# Designing a minibinder against a periplasmic heavy metal sensor

A phenylalanine lies one helical turn from a pair of histidines, forming a patch of rings on our target, a periplasmic heavy metal sensor from Gemmataceae. Nearby helices mix greasy side chains with charged ones. What should a 63-residue minibinder offer such a surface?

Target sequence: MFQTFRLARLAVGMSILLAMTAFRPPVVDQLVEDLREWPCLQQQLQTEQRRTEILDHANLRLRQRILHKEHLVALLIEGECSLAQVTEEFWQSMQSDPGYLTVLRHHYPGSNDYEKTLANVLHHVQFQVQQLPPAEQARVWKRLEAERQQLVLGRYAWEH

Starting binder: MSPSREARKASRLYFFVPEALAEVIQQVEEEAERRGGMSEAEFQRKVAEGVAERVARYLRQEQ

Predicted structure:
Amino acid sequence: MFQTFRLARLAVGMSILLAMTAFRPPVVDQLVEDLREWPCLQQQLQTEQRRTEILDHANLRLRQRILHKEHLVALLIEGECSLAQVTEEFWQSMQSDPGYLTVLRHHYPGSNDYEKTLANVLHHVQFQVQQLPPAEQARVWKRLEAERQQLVLGRYAWEH
Amino acid sequence: MSPSREARKASRLYFFVPEALAEVIQQVEEEAERRGGMSEAEFQRKVAEGVAERVARYLRQEQ
């Protein structure tokens, strides 16, 4: 099927050439220009298809990372993981994501990258905990604040 | 869509954007390096366009 289009394009090209030798109507000039553009249009289509596949794959990778972080935060809220454990997982995940350190440094507060990562984890908690009744939200925040203060007291060991 | 599901979708989008921004910035920086430089206006435009495209694709995939 695609080979039929190639043969048809060649036949049209030869017909245009013969018409140009016999007479030179404006229609012939337009047809020659259209045939010249066909390989460029095919390349543009293939380029856009590859670009679409690349972008969709990149978005799928980010979606999987976000769902993983969402799961870790759910375990944190339920008390099945500590704030330190989840912060370490976010930190390790960030090490495999080039350029994210720049975004983290501009977006989150803290005196170092670890404290900024901790702020990032707590920001995820803020979004997810809103689904809980207010009394449960208060219990979660009370526990996490106690854990945060313990981590701040221990930040020295982490940096060394 | 329930309020809880909509909140989760909004949260995922909110956290997707910084991740996508980081990737787009790196891509545009690499392009600028290959070209020997890029104006600030072109850089900002390319970053904005790249992030907008990543977000649009993300929203279509979530539907």

Every structure and every effect on binding described here comes from computation, with nothing measured.

The binder's first helix runs from the target's Phe127 past Ile66 to Tyr100, while its second lies along the target's Arg51 to Arg63. Each step mutates the best design so far and is compared with it. Mutations come in groups, so an outcome belongs to the whole group.

## 1. Both helices

What happens if we change arginine 12 to glutamine, tyrosine 14 to threonine, glutamate 53 to isoleucine and glutamate 62 to phenylalanine?

Result: The design ranks far lower. Salt bridges to the target's Glu70, Arg51 and Arg63 vanish as binder positions 12, 53 and 62 lose their charges. Thr14 hydrogen-bonds to the target's His124 but gives up packing on His123, and the binder shifts. The lost charge pairs are a plausible cause.

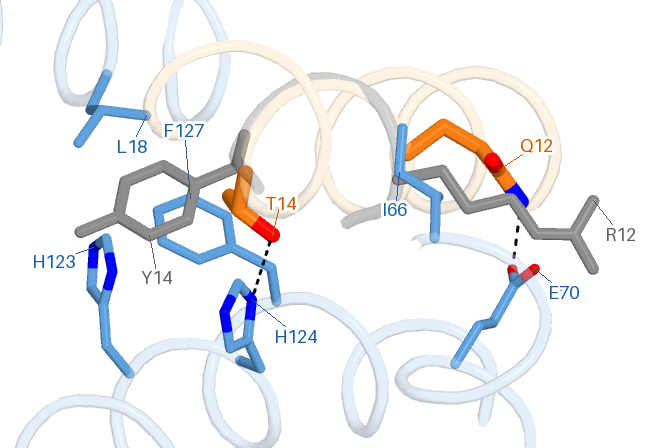
Arginine 12 to glutamine and tyrosine 14 to threonine near the target's Glu70, His124 and Phe127, with the old binder laid onto the new pose, old side chains gray, new ones orange and target residues blue. Dashes in these pictures mark polar contacts in a single prediction; a bond that most other predictions lack is treated as absent in the text.

## 2. Positions 16 and 57

How do phenylalanine 16 to tyrosine and arginine 57 to asparagine fare?

Result: They are predicted to weaken binding greatly. Tyr16 keeps its packing on the target's Asn59, Leu62 and Ile66 and adds a hydrogen bond to Asn59. Asn57, however, leaves the target's Thr52 and trades a salt bridge with Asp56 for a hydrogen bond. The binder's Phe15 also slips off the target's His123 and Phe127, which may add to the cost.

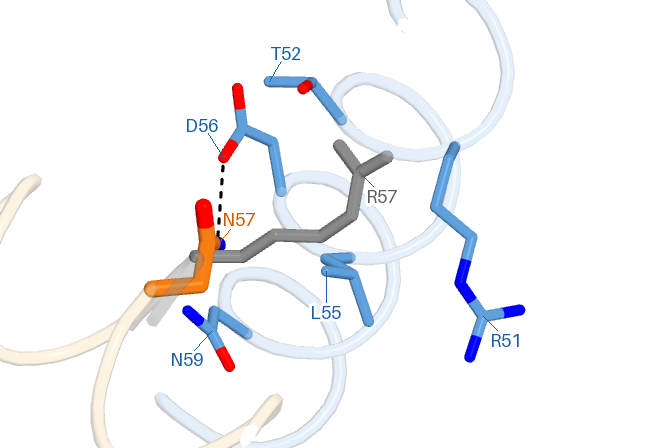
Arginine 57 to asparagine beside the target's Thr52, Leu55 and Asp56.

## 3. Positions 16 and 26

What about phenylalanine 16 to valine with glutamine 26 to serine?

Result: The modelled interface deteriorates sharply. No reliable pose emerges, so we can reason only from the old contacts. Gln26 merely grazes the target's Pro98 and Gly99, making the loss of Phe16 the likelier culprit: valine is probably too short to span the target's Asn59, Leu62 and Ile66.

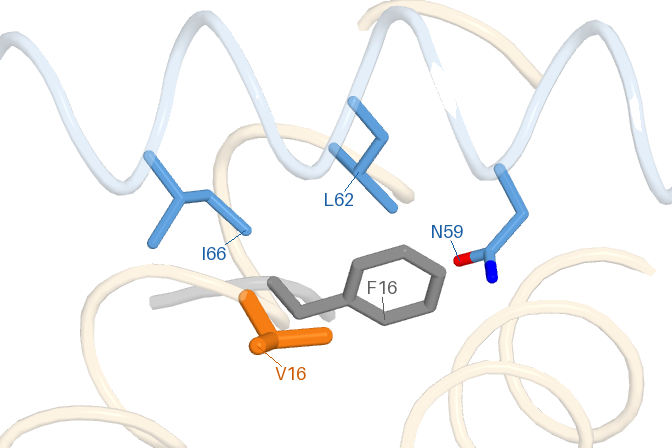
Phenylalanine 16 to valine beside the target's Asn59, Leu62 and Ile66.

## 4. Along the first helix

What follows from arginine 8 to lysine, tyrosine 14 to phenylalanine, phenylalanine 15 to tyrosine and proline 18 to arginine?

Result: This variant ranks much lower and cannot be placed with confidence. The original rings at 14 and 15 both pack on the target's His123 and Phe127, so moving a hydroxyl between them may disturb that fit. Arg18 would also bring a charge near the target's greasy Val103.

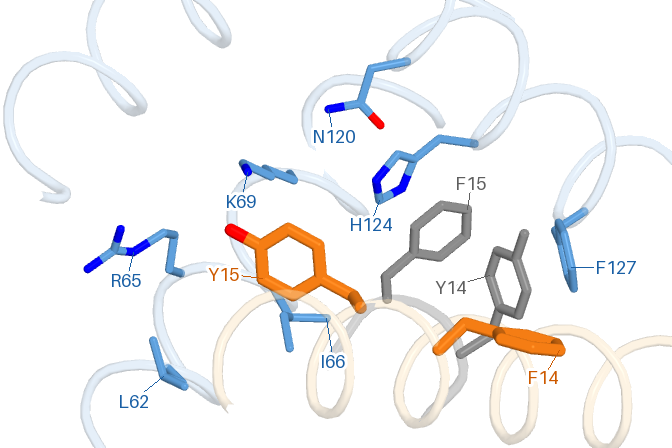
Tyrosine 14 to phenylalanine and phenylalanine 15 to tyrosine, laid onto the earlier pose near the target's Ile66, His124 and Phe127.

## 5. Positions 15 and 23

Where do phenylalanine 15 to isoleucine and glutamate 23 to proline take us?

Result: Predicted binding weakens severely, and the pose is uncertain. Isoleucine lacks the flat face that Phe15 presents to the target's His123, His124 and Phe127. Proline, which cannot donate a backbone hydrogen bond, may also bend the helix where Glu23 meets the target's Leu62.

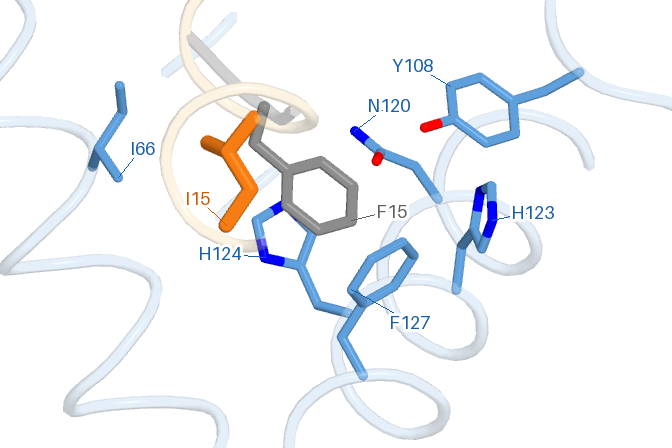
Phenylalanine 15 to isoleucine, laid onto the earlier pose beside the target's His123, His124 and Phe127.

## 6. Positions 8, 15, 18 and 19

What if we combine arginine 8 to lysine, phenylalanine 15 to leucine, proline 18 to phenylalanine and glutamate 19 to arginine?

Result: The design ranks far lower, with no dependable placement. Glu19 normally forms salt bridges with the target's Arg65 and Lys69, which would be expected to repel arginine. Position 15 also loses its ring again.

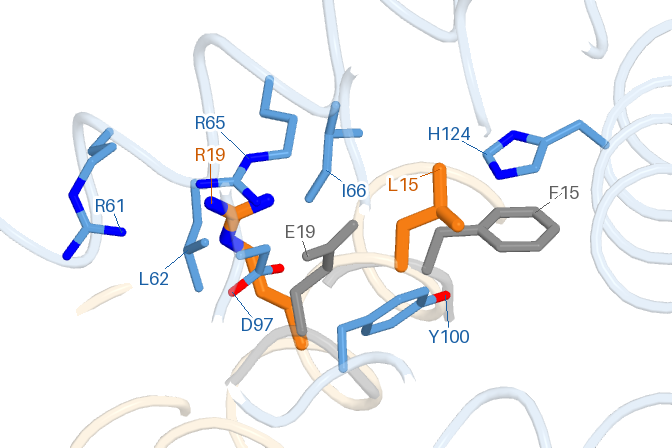
Glutamate 19 to arginine and phenylalanine 15 to leucine, laid onto the earlier pose near the target's Arg65, Tyr100 and His124.

## 7. Positions 11 and 53

What do serine 11 to glutamate and glutamate 53 to aspartate do?

Result: The ranking is essentially unchanged, and we keep the starting design. Glu11 still packs on the target's Phe127 but sits near the like charge of Glu70, which gains a salt bridge from the binder's Arg8. The shorter Asp53 holds its salt bridge to the target's Arg51 while losing Leu55. Gains and losses may cancel.

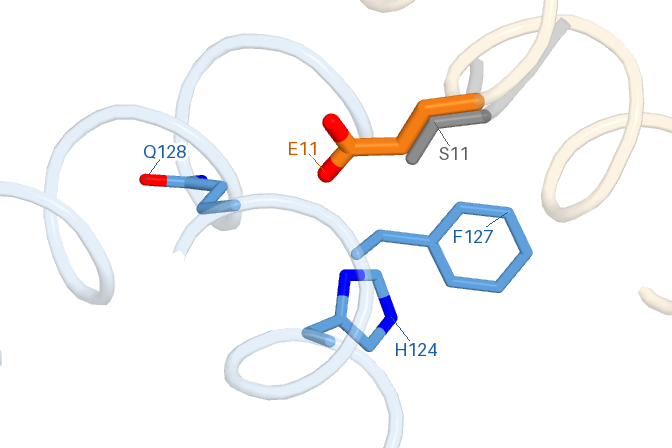
Serine 11 to glutamate beside the target's His124, Phe127 and Gln128.

## 8. Positions 14, 16, 19 and 57

What is the effect of tyrosine 14 to phenylalanine, phenylalanine 16 to methionine, glutamate 19 to alanine and arginine 57 to glutamine?

Result: The modelled interface deteriorates badly, leaving no trustworthy pose. Ala19 cannot pair with the target's Arg65 and Lys69, nor can Gln57 form a salt bridge with Asp56. Flexible methionine also replaces a rigid ring against the target's Leu62 and Ile66. Any of these could contribute.

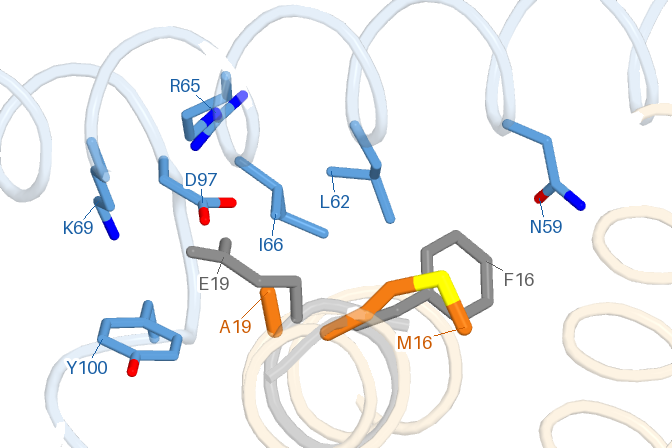
Glutamate 19 to alanine and phenylalanine 16 to methionine, laid onto the earlier pose near the target's Leu62, Arg65 and Lys69.

## 9. Positions 12 and 26

How does the binder respond to arginine 12 to lysine and glutamine 26 to methionine?

Result: Binding is predicted to weaken greatly, and the placement is unreliable. Lysine keeps the charge but may not reproduce how Arg12 lies across the target's Ile66 and Leu67 while pairing with Glu70. With position 26 so peripheral, the old contacts do not readily explain a drop this large.

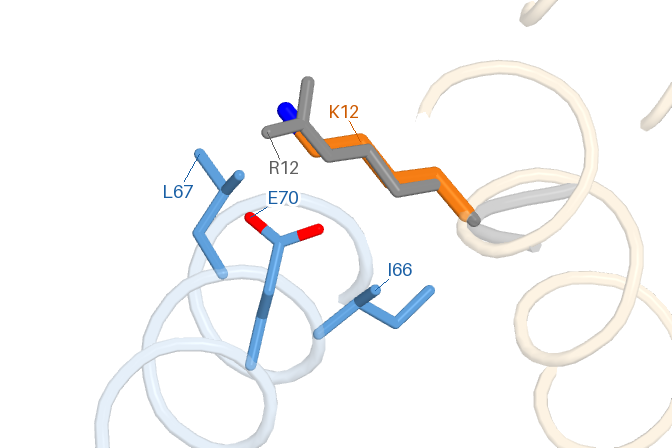
Arginine 12 to lysine, laid onto the earlier pose beside the target's Ile66, Leu67 and Glu70.

## 10. Two glutamates

What comes of glutamate 19 to lysine and glutamate 62 to arginine?

Result: The pair ranks much lower and yields no convincing pose. Binder position 19 faces the target's Arg65 and Lys69, and position 62 faces Arg63. Both reversals probably turn attraction into repulsion.

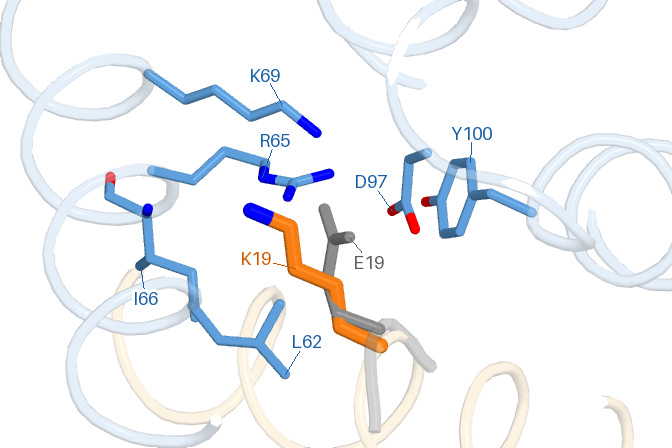
Glutamate 19 to lysine, laid onto the earlier pose near the target's Arg65 and Lys69.

## 11. Positions 15 and 18

How about phenylalanine 15 to leucine with proline 18 to leucine?

Result: The modelled interface deteriorates steeply, and its geometry is uncertain. Pro18 only brushes the target's Tyr100 and Val103, so it has little contact to lose. Suspicion falls on Leu15, which offers no ring to the target's histidines and Phe127.

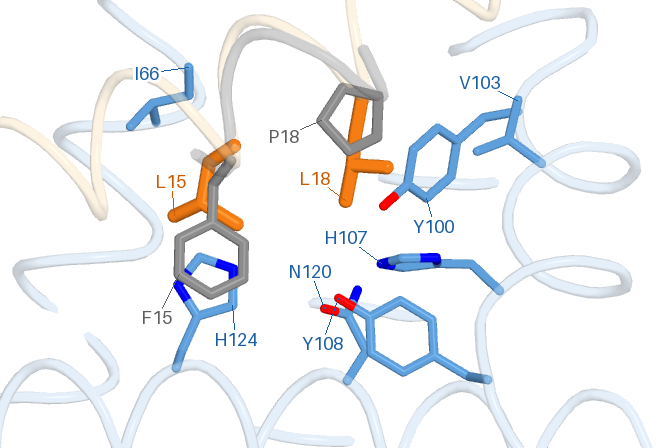
Phenylalanine 15 to leucine and proline 18 to leucine, laid onto the earlier pose near the target's Tyr100, Val103 and His124.

## 12. Positions 12 and 16

What do we get from arginine 12 to lysine and phenylalanine 16 to tryptophan?

Result: These are predicted to weaken binding considerably, with no credible pose. Tryptophan may crowd the target's Asn59, Leu62 and Ile66, where phenylalanine fits. Lys12 also appears in step 9, however, and could itself be responsible.

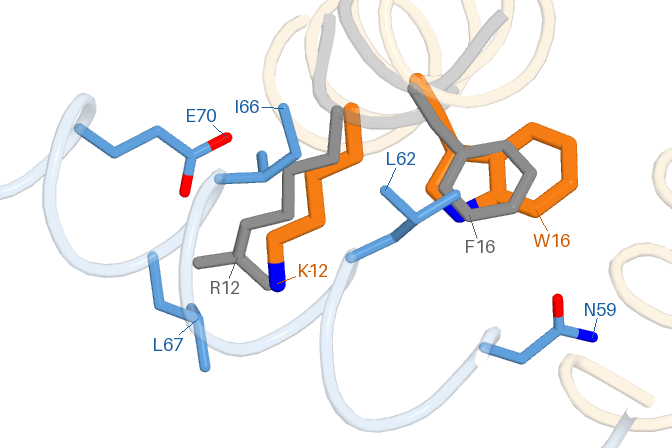
Phenylalanine 16 to tryptophan and arginine 12 to lysine beside the target's Leu62, Ile66 and Glu70.

## 13. Neighbours on the second helix

What happens with arginine 57 to tyrosine and tyrosine 58 to glutamate?

Result: The design ranks higher and becomes the best design so far. Tyr57 packs along the target's Thr52, Leu55 and Asp56 and hydrogen-bonds to Asp56. The old salt bridge goes, but so does a positive charge near the target's Arg51.

Glu58 forms a salt bridge with the target's Arg63 and a hydrogen bond with Asn59, while the binder's Glu62 and Arg54 lose their equivalent bonds. Since that looks like a handover, Tyr57 may supply the gain, though it is never tested alone.

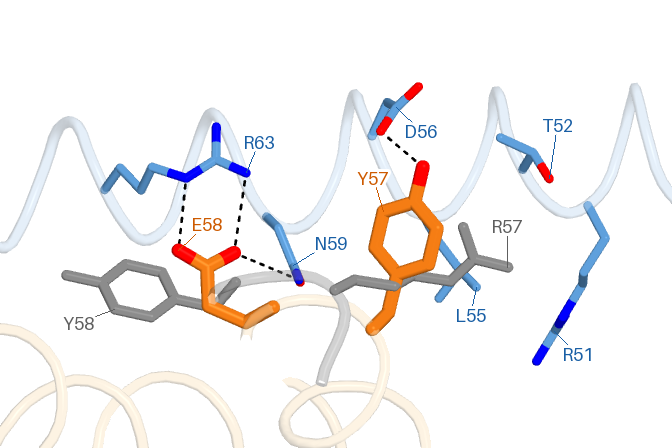
Arginine 57 to tyrosine and tyrosine 58 to glutamate near the target's Leu55, Asp56 and Arg63.

## 14. Positions 16, 18, 57 and 58

From this new base, what do phenylalanine 16 to leucine, proline 18 to alanine, tyrosine 57 to phenylalanine and glutamate 58 to valine do?

Result: The variant ranks far lower. The binder shifts, and Leu16 keeps the target's Leu62 but loses Asn59 and Ile66. Without a hydroxyl, Phe57 cannot hydrogen-bond to the target's Asp56, and Val58 packs on Arg63 without pairing with its charge. Greasier side chains apparently do not repay the lost packing and polar bonds.

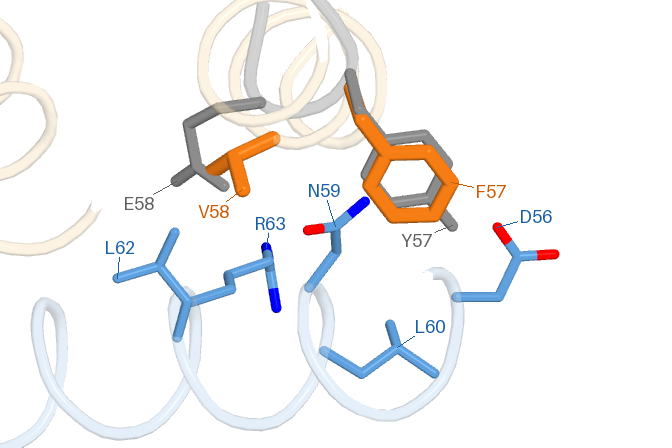
Tyrosine 57 to phenylalanine and glutamate 58 to valine near the target's Asp56, Asn59 and Arg63, with the old binder laid onto the new pose.

## 15. Positions 15, 18, 54 and 58

What follows from phenylalanine 15 to tryptophan, proline 18 to leucine, arginine 54 to tyrosine and glutamate 58 to tyrosine?

Result: The modelled interface improves, and all these mutations carry forward. Trp15 keeps the target's His123, His124 and Phe127, and its larger ring also reaches Ile66. Leu18 packs on the target's Val103, which proline only brushed. Tyr54 gives up a backbone hydrogen bond to the target's Asn59 and settles against Leu55, Ala58 and Leu62.

Position 58 returns to its original tyrosine, and the binder's Glu62 regains the salt bridge with the target's Arg63. Broader hydrophobic packing probably explains the gain. Leu18 also appears in step 11, so its company evidently matters.

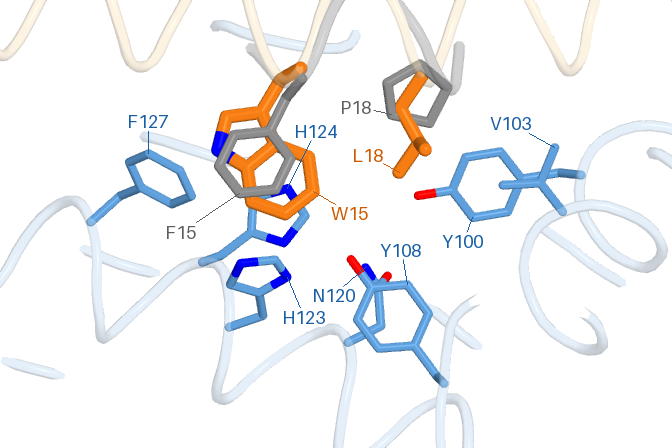
Phenylalanine 15 to tryptophan and proline 18 to leucine beside the target's Val103, His123, His124 and Phe127.

## 16. Positions 19, 22, 58 and 62

How do glutamate 19 to valine, alanine 22 to histidine, tyrosine 58 to valine and glutamate 62 to arginine fare?

Result: Predicted binding weakens drastically, and no pose can be trusted. The acids that pair with the target's Arg65, Lys69 and Arg63 are gone. Histidine may also be too bulky where Ala22 nestles against the target's Gly99 and Tyr100.

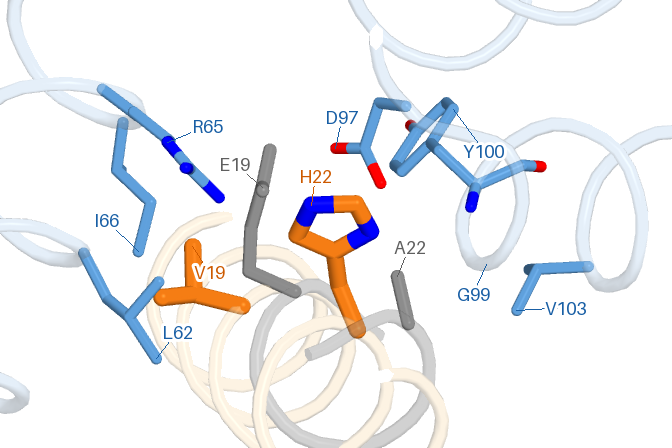
Glutamate 19 to valine and alanine 22 to histidine, laid onto the earlier pose near the target's Arg65, Gly99 and Tyr100.

## 17. Positions 23 and 26

What about glutamate 23 to aspartate and glutamine 26 to glutamate?

Result: The design ranks about level and is not adopted. Asp23 keeps a salt bridge to the target's Arg61 but loses the one to Arg65, and both new acids lie near the target's Asp97. This edge seems tolerant, although the contacts do not show why the changes cost so little.

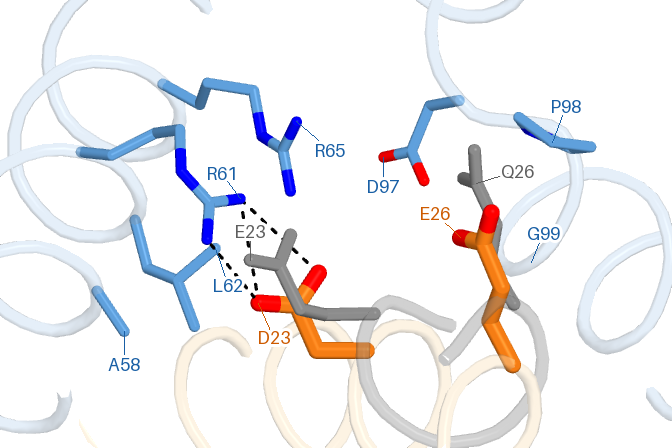
Glutamate 23 to aspartate and glutamine 26 to glutamate near the target's Arg61, Arg65 and Asp97.

## 18. Positions 8, 22, 23 and 57

What is the effect of arginine 8 to glycine, alanine 22 to tyrosine, glutamate 23 to glutamine and tyrosine 57 to threonine?

Result: The modelled interface deteriorates heavily. Gly8 scarcely reaches the target's Gln131, and Tyr22 leaves Gly99 and Tyr100 for Val103. Gln23 exchanges salt bridges with the target's Arg61 and Arg65 for a hydrogen bond to Asp97, while Thr57 loses the hydrogen bond to Asp56. The binder's Leu21 and Ile25 also lose their packing, perhaps pushed away by the ring at 22.

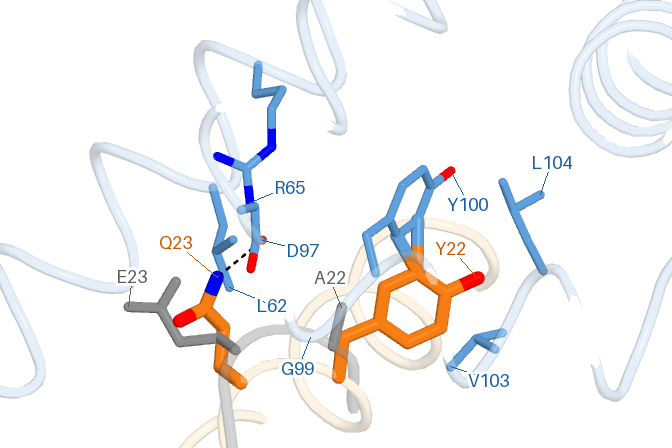
Alanine 22 to tyrosine and glutamate 23 to glutamine near the target's Arg65, Asp97, Tyr100 and Val103.

## What does this target want?

The best design overall comes from step 15. It ranks far higher than the start, has a confidently modelled interface, and differs by Trp15, Leu18, Tyr54 and Tyr57.

Final binder: MSPSREARKASRLYWFVLEALAEVIQQVEEEAERRGGMSEAEFQRKVAEGVAEYVAYYLRQEQ

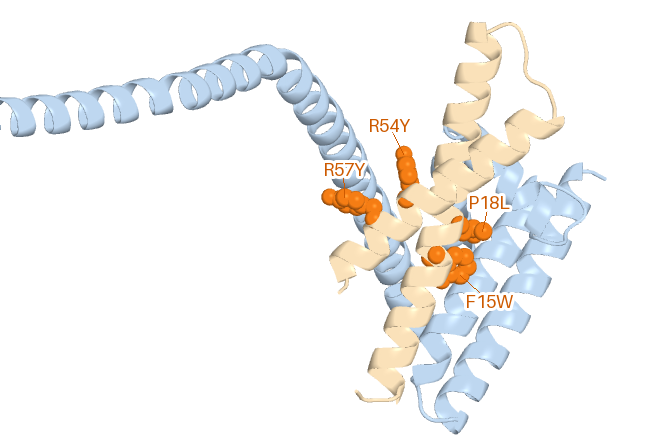
The final complex, with the target pale blue, the binder pale orange and side chains that differ from the start as orange spheres.

Although no mutation is tested alone, the predictions favor aromatic packing supported by matched charges. On the first helix, that means Tyr14 and Trp15 against the target's histidines and Phe127, Phe16 against Leu62 and Ile66, Leu18 on Val103, and small Ala22 beside Gly99. On the second, it means tyrosines at 54, 57 and 58, with Tyr57 hydrogen-bonding to the target's Asp56.

They also favor Arg12 opposite the target's Glu70, and acids at binder positions 19 (facing Arg65 and Lys69), 23 (Arg61), 53 (Arg51) and 62 (Arg63). They weigh against neutralizing or reversing those charges, putting an aliphatic side chain at 15, replacing Phe16, or adding bulk at 22.